The target is RelE, the toxin of an addiction module from Lactobacillaceae. Its site spans helices, a strand and nearby loops, with a hydrophobic patch lying between acidic and basic side chains. The binder is a nanobody, numbered sequentially along its chain. Every structure here is computed, and each statement about binding comes from assessing those modelled interfaces, not from measurement.

Target sequence: MERPKFRAYRRPNGRREFVDYFQSLPPKEQSKLQAVIETVEEKGIEIASRLLLVKKIDKNLYELRSRQGTDYQRALYFHVVDNDYLITHGFSKKTNRTPQREINHAIDLRAEFYRRYRSGNYERP

Starting nanobody: QVQLQESGGGLVQAGGSLRLSCTASGRTSDIRAMGWFRQAPGKDREFVAAIRLRSGITDNAGSVKGRFTISRDNAKNTVYLQMNSLKPEDTAVYYCAAFNFILDTLEEEADYWGQGTQVTVSS

Predicted complex (target, then binder):
Amino acid sequence: MERPKFRAYRRPNGRREFVDYFQSLPPKEQSKLQAVIETVEEKGIEIASRLLLVKKIDKNLYELRSRQGTDYQRALYFHVVDNDYLITHGFSKKTNRTPQREINHAIDLRAEFYRRYRSGNYERP
Amino acid sequence: QVQLQESGGGLVQAGGSLRLSCTASGRTSDIRAMGWFRQAPGKDREFVAAIRLRSGITDNAGSVKGRFTISRDNAKNTVYLQMNSLKPEDTAVYYCAAFNFILDTLEEEADYWGQGTQVTVSS
């Protein structure tokens, strides 16, 4: 089984929202979120789900889950093809609930990606 | 802020080996990955290999897979590129790059660059 590979989605204007989010985090939160992502890549989705590091949110929409201190760090992602996954964006919250606004945003970005992907206009994942 | 110093380049016969080194100094705590790019005369700079410093996970370009190995020594803030079975097509200036983010080690995403070291592979 090939290991999952995560990339940050790049919007048509070149912006990668997850990179902006990641770089806005304090160093300890950055390190923990990186460790979560790398653990999911190393262990695979099935094991990561049993470790509560990922959660299915909707059809082809998933959540990477990290916690450092009193804040929760979340990243929404979807599967593209084979072992390739795209992270749409990240956000922090004080509770375990994922706001519907963030879910809707990830769905919008996924739709944006697929329109580009189907038309051959996505150079990099 | 961060300085990258390459060493180990030179002239080598085809089939030979070289080891490149890149040492980071300055404010290195933000560096999450390091890697190598190369540029042959008249060509665009291309990705060679990268390593995530914490995990040691590596990525290699297809053209060098199986011949080049990237490694790190975190205590020395140094990454190495072991280049074996060198071909004339490997002739290029090799640049060290450092990244504040681990998921994309693309040329345009590099936060710091070294000055480059010449590798020349003769027939």

In the starting model, the binder's CDR3 covers the target's hydrophobic Phe6, Phe18, Val19, Phe22 and Ile37 and pairs acidic side chains with its Arg10 and Arg16. CDR2 faces the target's Glu38 and Glu41. The starting design is the first running best.

What happens with valine in place of Ile102 and serine in place of Leu103, both in CDR3?

Predicted affinity decreases sharply. The binder's Ile102 packs against the target's Gln34 and Glu38, and Leu103 against Phe6, Phe18 and Ile37, but the mutant cannot be placed reliably. A small, polar serine probably leaves that hydrophobic surface poorly covered.

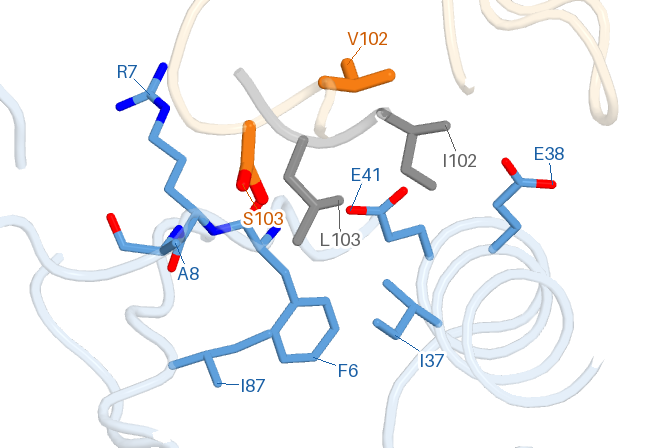
Serine in place of Leu103 and valine in place of Ile102 near the target's Phe6, Ile37 and Glu38, with old side chains gray, new ones orange and target residues blue. Throughout, dashed lines are the polar contacts of just the one model drawn; the text follows the consensus of the predictions, so the two can differ.

How does CDR3 fare with leucine in place of Phe101, valine in place of Ile102, glycine in place of Leu103 and threonine in place of Leu106?

The predicted loss is large, and the binding position becomes uncertain. Phe101 normally rests on the target's Phe18, Val19 and Phe22, while Leu106 has no consistent partner. Glycine removes the side chain at 103 altogether, a plausible cause among several.

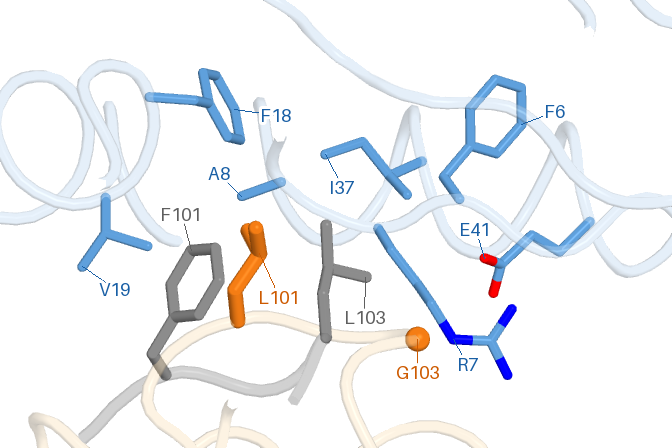
Leucine in place of Phe101 and glycine in place of Leu103, near the target's Phe6, Phe18 and Val19.

What about leucine in place of Arg52 and arginine in place of Ser55 in CDR2, with aspartate in place of Asn100 and leucine in place of Phe101?

Predicted affinity decreases steeply. Arg52 forms salt bridges with the target's Glu38 and Glu41, Ser55 hydrogen-bonds to Glu38, and Asn100 only grazes Phe22 and Gln23. Leucine cannot pair with a glutamate, though without a dependable model the blame stays shared.

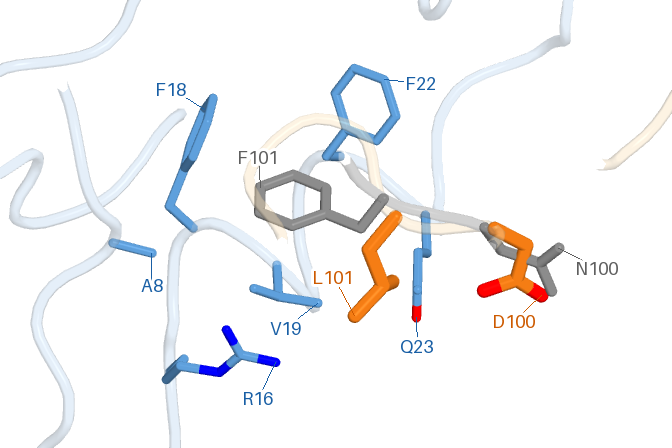
Leucine in place of Phe101 and aspartate in place of Asn100, overlaid on the earlier pose near the target's Phe18, Phe22 and Gln23.

What follows from glutamate in place of Arg32, in CDR1, and leucine in place of Arg52?

A large predicted loss follows, with no settled pose. Arg32 hydrogen-bonds to the target's Gln30, and Arg52 pairs with its glutamates. Removing positive charge and adding negative charge probably suits this acidic helix badly.

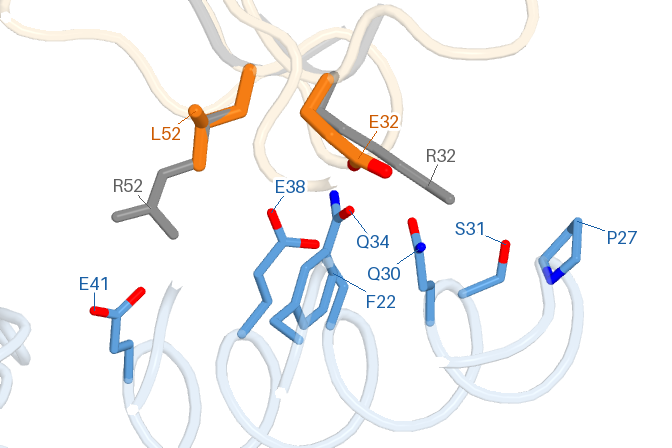
Glutamate in place of Arg32 and leucine in place of Arg52, overlaid on the earlier pose near the target's Gln30, Glu38 and Glu41.

What does tryptophan in place of both Phe101 and Leu106 do, alongside serine in place of Leu103 and tyrosine in place of Glu109?

Predicted affinity decreases greatly, and no trustworthy complex emerges. The mutant gives up the leucine on the hydrophobic patch and the charge that pairs Glu109 with the target's Arg16. Aromatic bulk elsewhere does not appear to compensate.

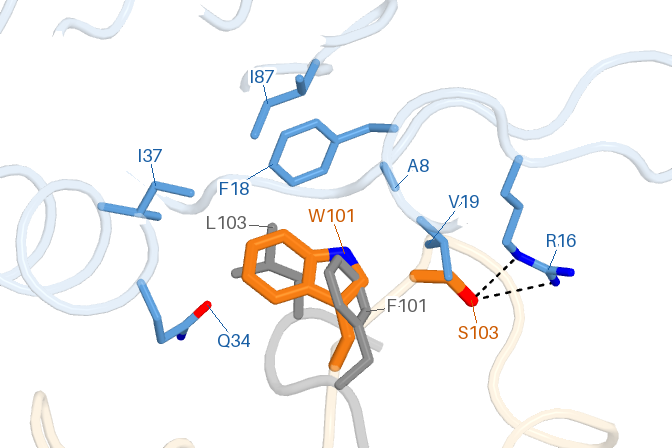
Tryptophan in place of Phe101 and serine in place of Leu103, near the target's Phe18, Val19 and Ile37.

And threonine in place of Arg54, glycine in place of Ser55, isoleucine in place of Phe101 and valine in place of Leu103?

This brings a heavy predicted loss and an uncertain pose. Arg54 only brushes the target's Gln34, but glycine lacks the hydroxyl that Ser55 offers Glu38. The smaller, branched residues at 101 and 103 may also reach the hydrophobic patch less well.

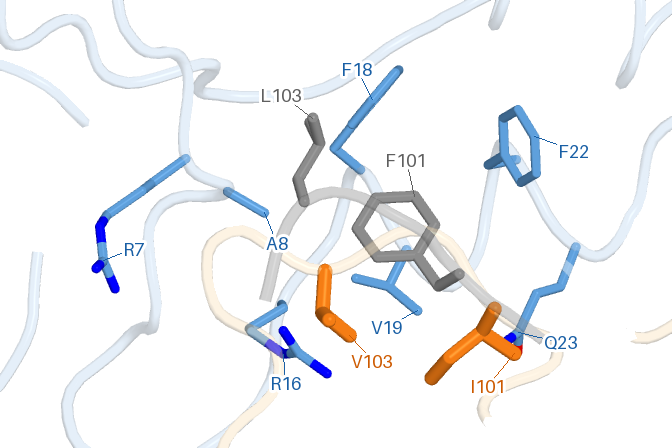
Valine in place of Leu103 and isoleucine in place of Phe101, overlaid on the earlier pose near the target's Phe18, Val19 and Phe22.

What comes of lysine in place of Ser55, phenylalanine in place of Asn100, tyrosine in place of Phe101 and aspartate in place of Glu109?

Predicted affinity decreases. Lys55 trades a hydrogen bond to the target's Glu38 for packing there and a salt bridge with Glu42. Phe100 skims Phe22, Tyr101 keeps the old ring's partners, and Asp109 still pairs with Arg16 but no longer packs against it. These modest differences do not clearly explain the loss.

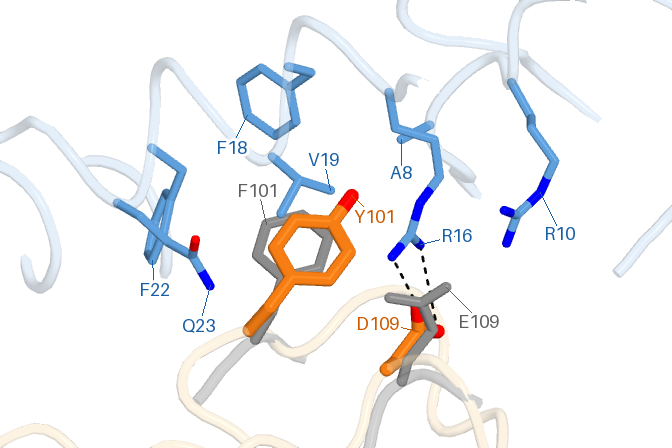
Tyrosine in place of Phe101 and aspartate in place of Glu109, near the target's Arg16, Phe18 and Phe22.

How does CDR2 respond to leucine in place of both Arg54 and Ser55?

There is a predicted loss, and the mutant's placement is doubtful. Leucine offers neither arginine's charge nor serine's hydrogen bond to the target's Glu38, so it is probably a poor match for this polar surface.

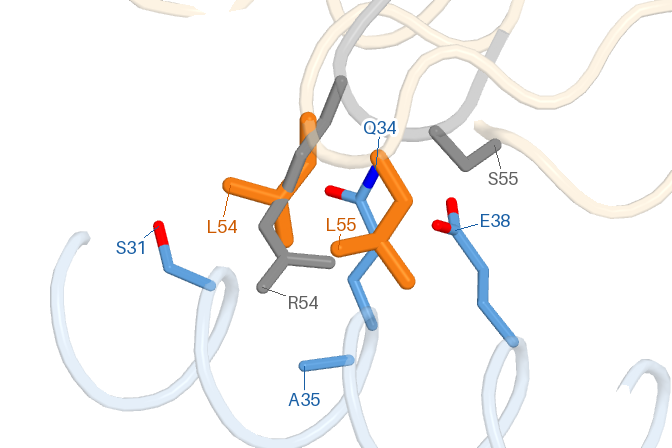
Leucine in place of Arg54 and Ser55, near the target's Gln34, Ala35 and Glu38.

What is the effect of serine in place of Phe99 and phenylalanine in place of Leu103?

Predicted affinity increases, and this mutant becomes the running best. Neither residue at 99 keeps steady contact with the target. Phe103 retains the leucine's packing on Phe6 and Phe18, leaves Ile37 and reaches Arg7 and Ile87, suggesting that a broad ring fills the patch better.

The pose also shifts. The binder's Arg32 leaves Gln30 to pack on Gln34 and pair with Glu38, Arg52 exchanges its Glu38 salt bridge for a hydrogen bond to the backbone of Phe6, and Ser55 turns from Glu38 to Glu41. Ser99 may contribute by reshaping the loop, so the credit belongs to the pair.

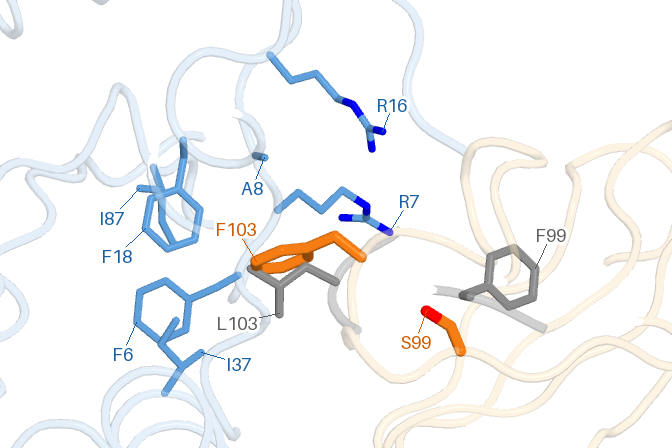
Phenylalanine in place of Leu103 and serine in place of Phe99, with the target's Phe6, Arg7, Phe18 and Ile87.

On this running best, what happens with alanine in place of Ser55 and leucine in place of Phe103?

The result is a large predicted loss, without a reliable pose. Alanine cannot make the serine's hydrogen bond to the target's Glu41, and leucine offers less surface to the patch around Phe6 and Phe18. Either could matter.

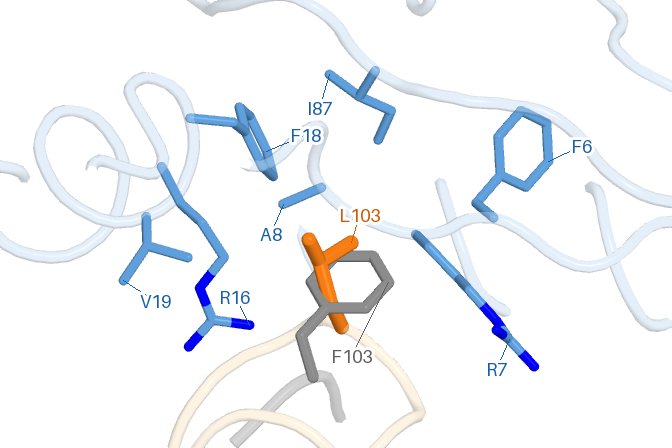
Leucine in place of Phe103, near the target's Phe6, Phe18 and Ile87.

What if CDR2 takes lysine in place of Arg54, leucine in place of Ser55, asparagine in place of Gly56 and arginine in place of Ile57?

Predicted affinity decreases sharply, and the complex is poorly defined. In the running best, Arg54 pairs with the target's Glu42, Ser55 and Gly56 lie by Arg3, and Ile57 packs on Arg3, Lys5 and Glu41. An arginine at 57 could be repelled by those basic neighbours, and leucine may crowd position 55.

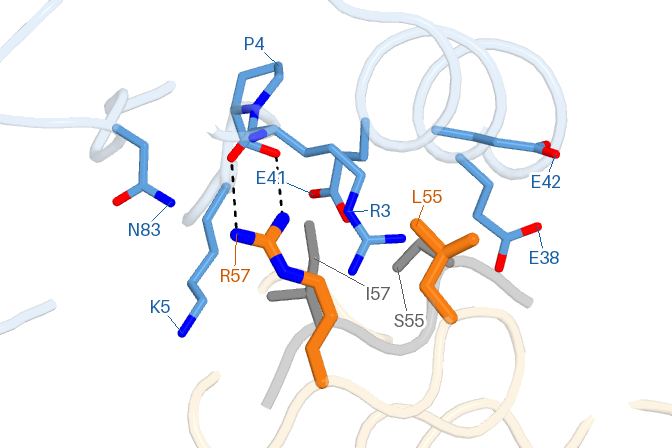
Arginine in place of Ile57 and leucine in place of Ser55, near the target's Arg3, Lys5 and Glu41.

What about threonine in place of Ile57, leucine in place of both Phe101 and Phe103, and valine in place of Glu109?

A large loss is predicted. Thr57 only grazes the target's Arg3, losing the isoleucine's packing. Leu101 still meets Val19 and Phe22, but Leu103 holds Phe6 and Phe18 without reaching Arg7 or Ile87, and Val109 gives up the salt bridge with Arg16. The interface seems to thin in several places at once.

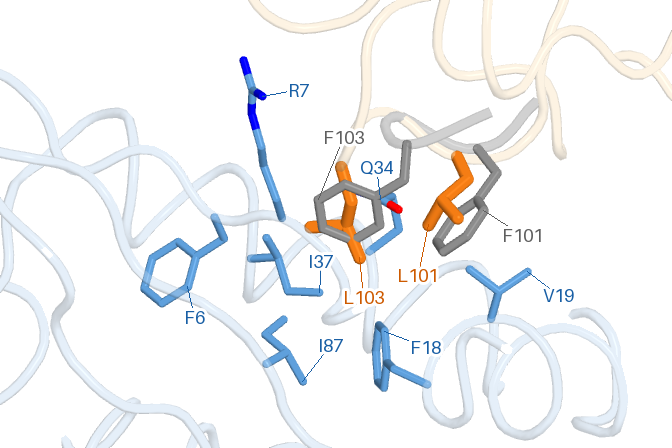
Leucine in place of Phe103 and Phe101, near the target's Phe6, Phe18 and Val19.

What comes of threonine in place of Arg32, serine in place of Ile57, tryptophan in place of Asn100 and glutamate in place of Asp104?

Predicted affinity decreases greatly, leaving no dependable pose. Threonine cannot reproduce the salt bridge from Arg32 to the target's Glu38, and serine has little surface for packing. Tryptophan may crowd the spot where the backbone of Asn100 bonds to Gln34, while glutamate lengthens a side chain already paired with Arg16.

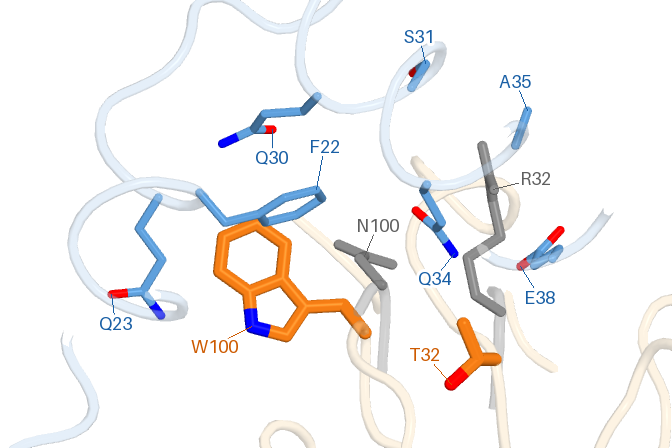
Threonine in place of Arg32 and tryptophan in place of Asn100, near the target's Ser31, Gln34 and Glu38.

How does the binder fare with isoleucine in place of Arg32, threonine in place of Ser55, valine in place of Gly56 and tryptophan in place of Phe101?

The predicted loss is severe, and the placement uncertain. Isoleucine can neither hydrogen-bond to the target's Ser31 nor pair with Glu38 as Arg32 does. Branched residues may also strain CDR2, and tryptophan may be too bulky against Val19 and Phe22.

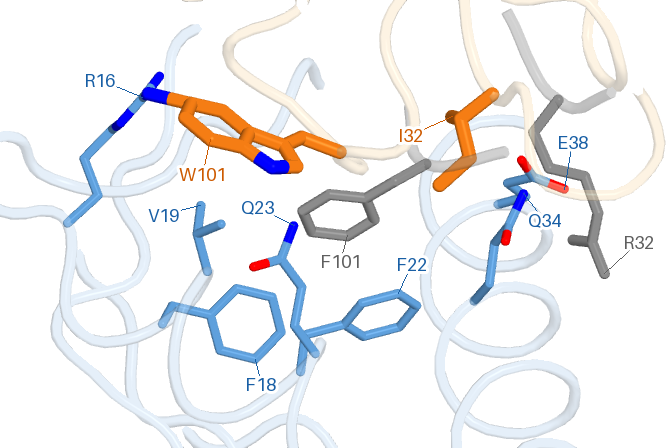
Tryptophan in place of Phe101 and isoleucine in place of Arg32, near the target's Val19, Phe22 and Glu38.

What do tyrosine in place of Arg52 and valine in place of Arg54 bring?

They bring a large predicted loss and no convincing pose. Arg52 pairs with the target's Glu41, and Arg54 with Glu42. Neutral replacements probably leave this acidic stretch without matching charge.

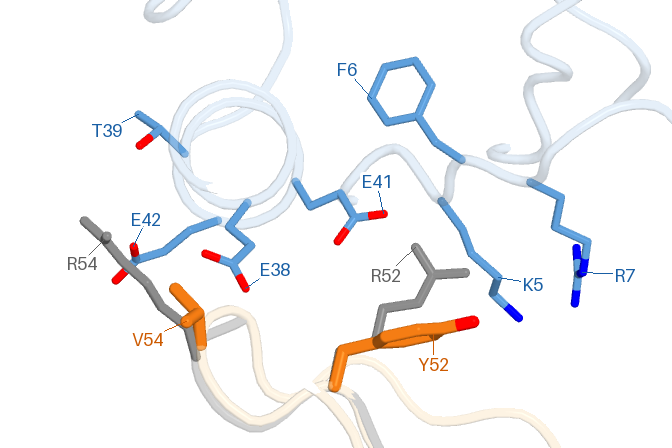
Tyrosine in place of Arg52 and valine in place of Arg54, overlaid on the earlier pose near the target's Phe6, Glu41 and Glu42.

What happens with alanine in place of Ser55, leucine in place of Phe101, valine in place of Ile102 and aspartate in place of Glu109?

There is a predicted gain, making this the running best. Ala55 loses the hydrogen bond to the target's Glu41 but keeps its backbone bond to Arg3 and packs on Glu41 and Glu42. Leu101 packs only on Phe22. Val102 keeps a backbone bond to Gln34 while its packing moves from Gln34 and Glu38 to Ile37 and Glu38, and Asp109 lets go of Arg16.

Elsewhere, the binder's Phe103 gains Ile37, Arg54 hydrogen-bonds to Thr39, and Glu107 pairs with Arg7. Smaller neighbours may let Phe103 settle more fully, though no substitution is isolated. Each appeared earlier in a mutant with a predicted loss, so context evidently matters.

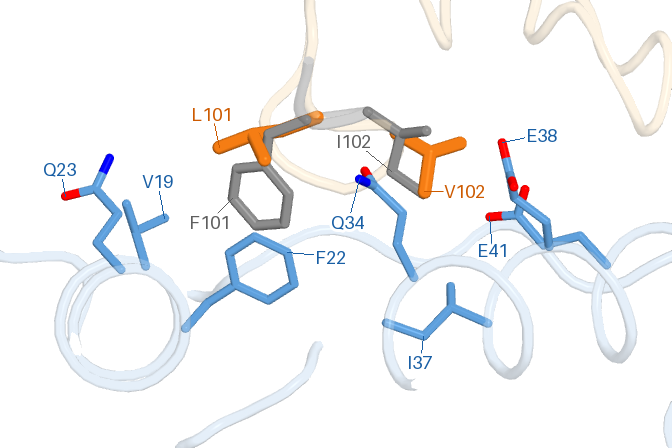
Valine in place of Ile102 and leucine in place of Phe101, near the target's Phe22, Gln34, Ile37 and Glu38.

What follows from leucine in place of Phe103 and threonine in place of Leu106?

Predicted affinity decreases. Phe103 packs on the target's Phe18, Val19, Phe22, Gln34 and Ile37 and bonds backbone to backbone with Ala8, whereas Leu103 meets just Phe6, Phe18 and Ile37. Thr106 newly touches Pro125, and the binder's Glu108 and Asp109 pair with Arg16, but Asp59 loses its packing on Lys5 and Glu107 its salt bridge with Arg7. The missing ring is the likelier cause, although it is not changed alone.

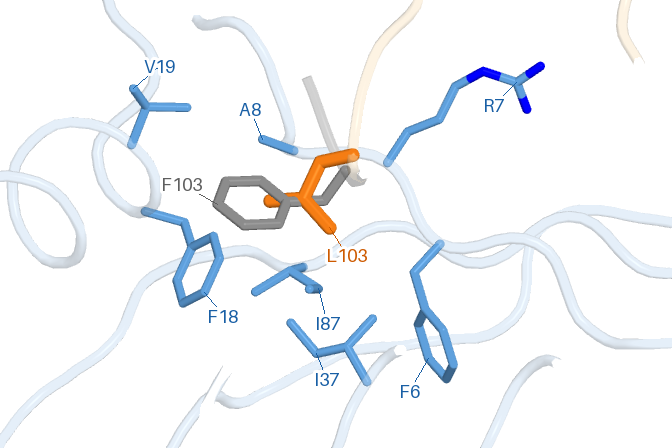
Leucine in place of Phe103, near the target's Phe6, Ala8, Phe18 and Ile37.

The best design overall carries Ala55, Ser99, Leu101, Val102, Phe103 and Asp109. It shows a large predicted gain over the start, and its interface is modelled with confidence.

Final nanobody: QVQLQESGGGLVQAGGSLRLSCTASGRTSDIRAMGWFRQAPGKDREFVAAIRLRAGITDNAGSVKGRFTISRDNAKNTVYLQMNSLKPEDTAVYYCAASNLVFDTLEEDADYWGQGTQVTVSS

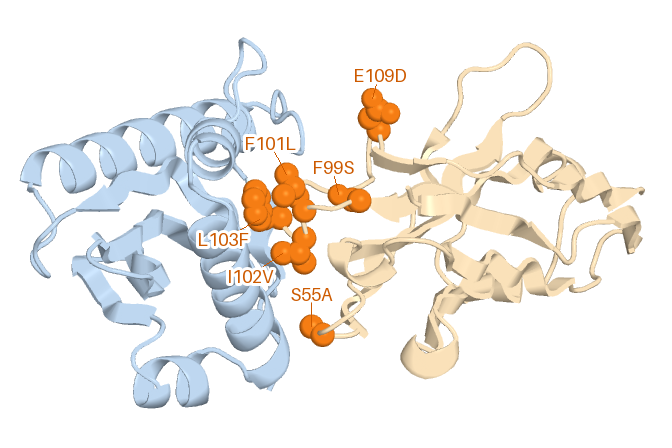
The whole final complex, with the target pale blue, the binder pale orange and side chains that differ from the start as orange spheres.

The predictions favor an aromatic ring at binder position 103, set against the target's Phe18, Val19, Phe22 and Ile37, with medium-sized hydrophobic residues at 101 and 102. They favor arginines at 32, 52 and 54 facing Glu38, Glu41 and Glu42, a small residue at 55, and isoleucine at 57 against Arg3 and Lys5. Acidic residues answer the target's basic side: Asp59 meets Lys5 and Arg7, Asp104 meets Arg16, Glu107 meets Arg7 and Arg124, and Glu108 meets Arg10. Since the substitutions always come in groups, these preferences are inferences, but the models argue against shrinking 103, removing the arginines' charge, adding bulk at 55 or making 57 polar.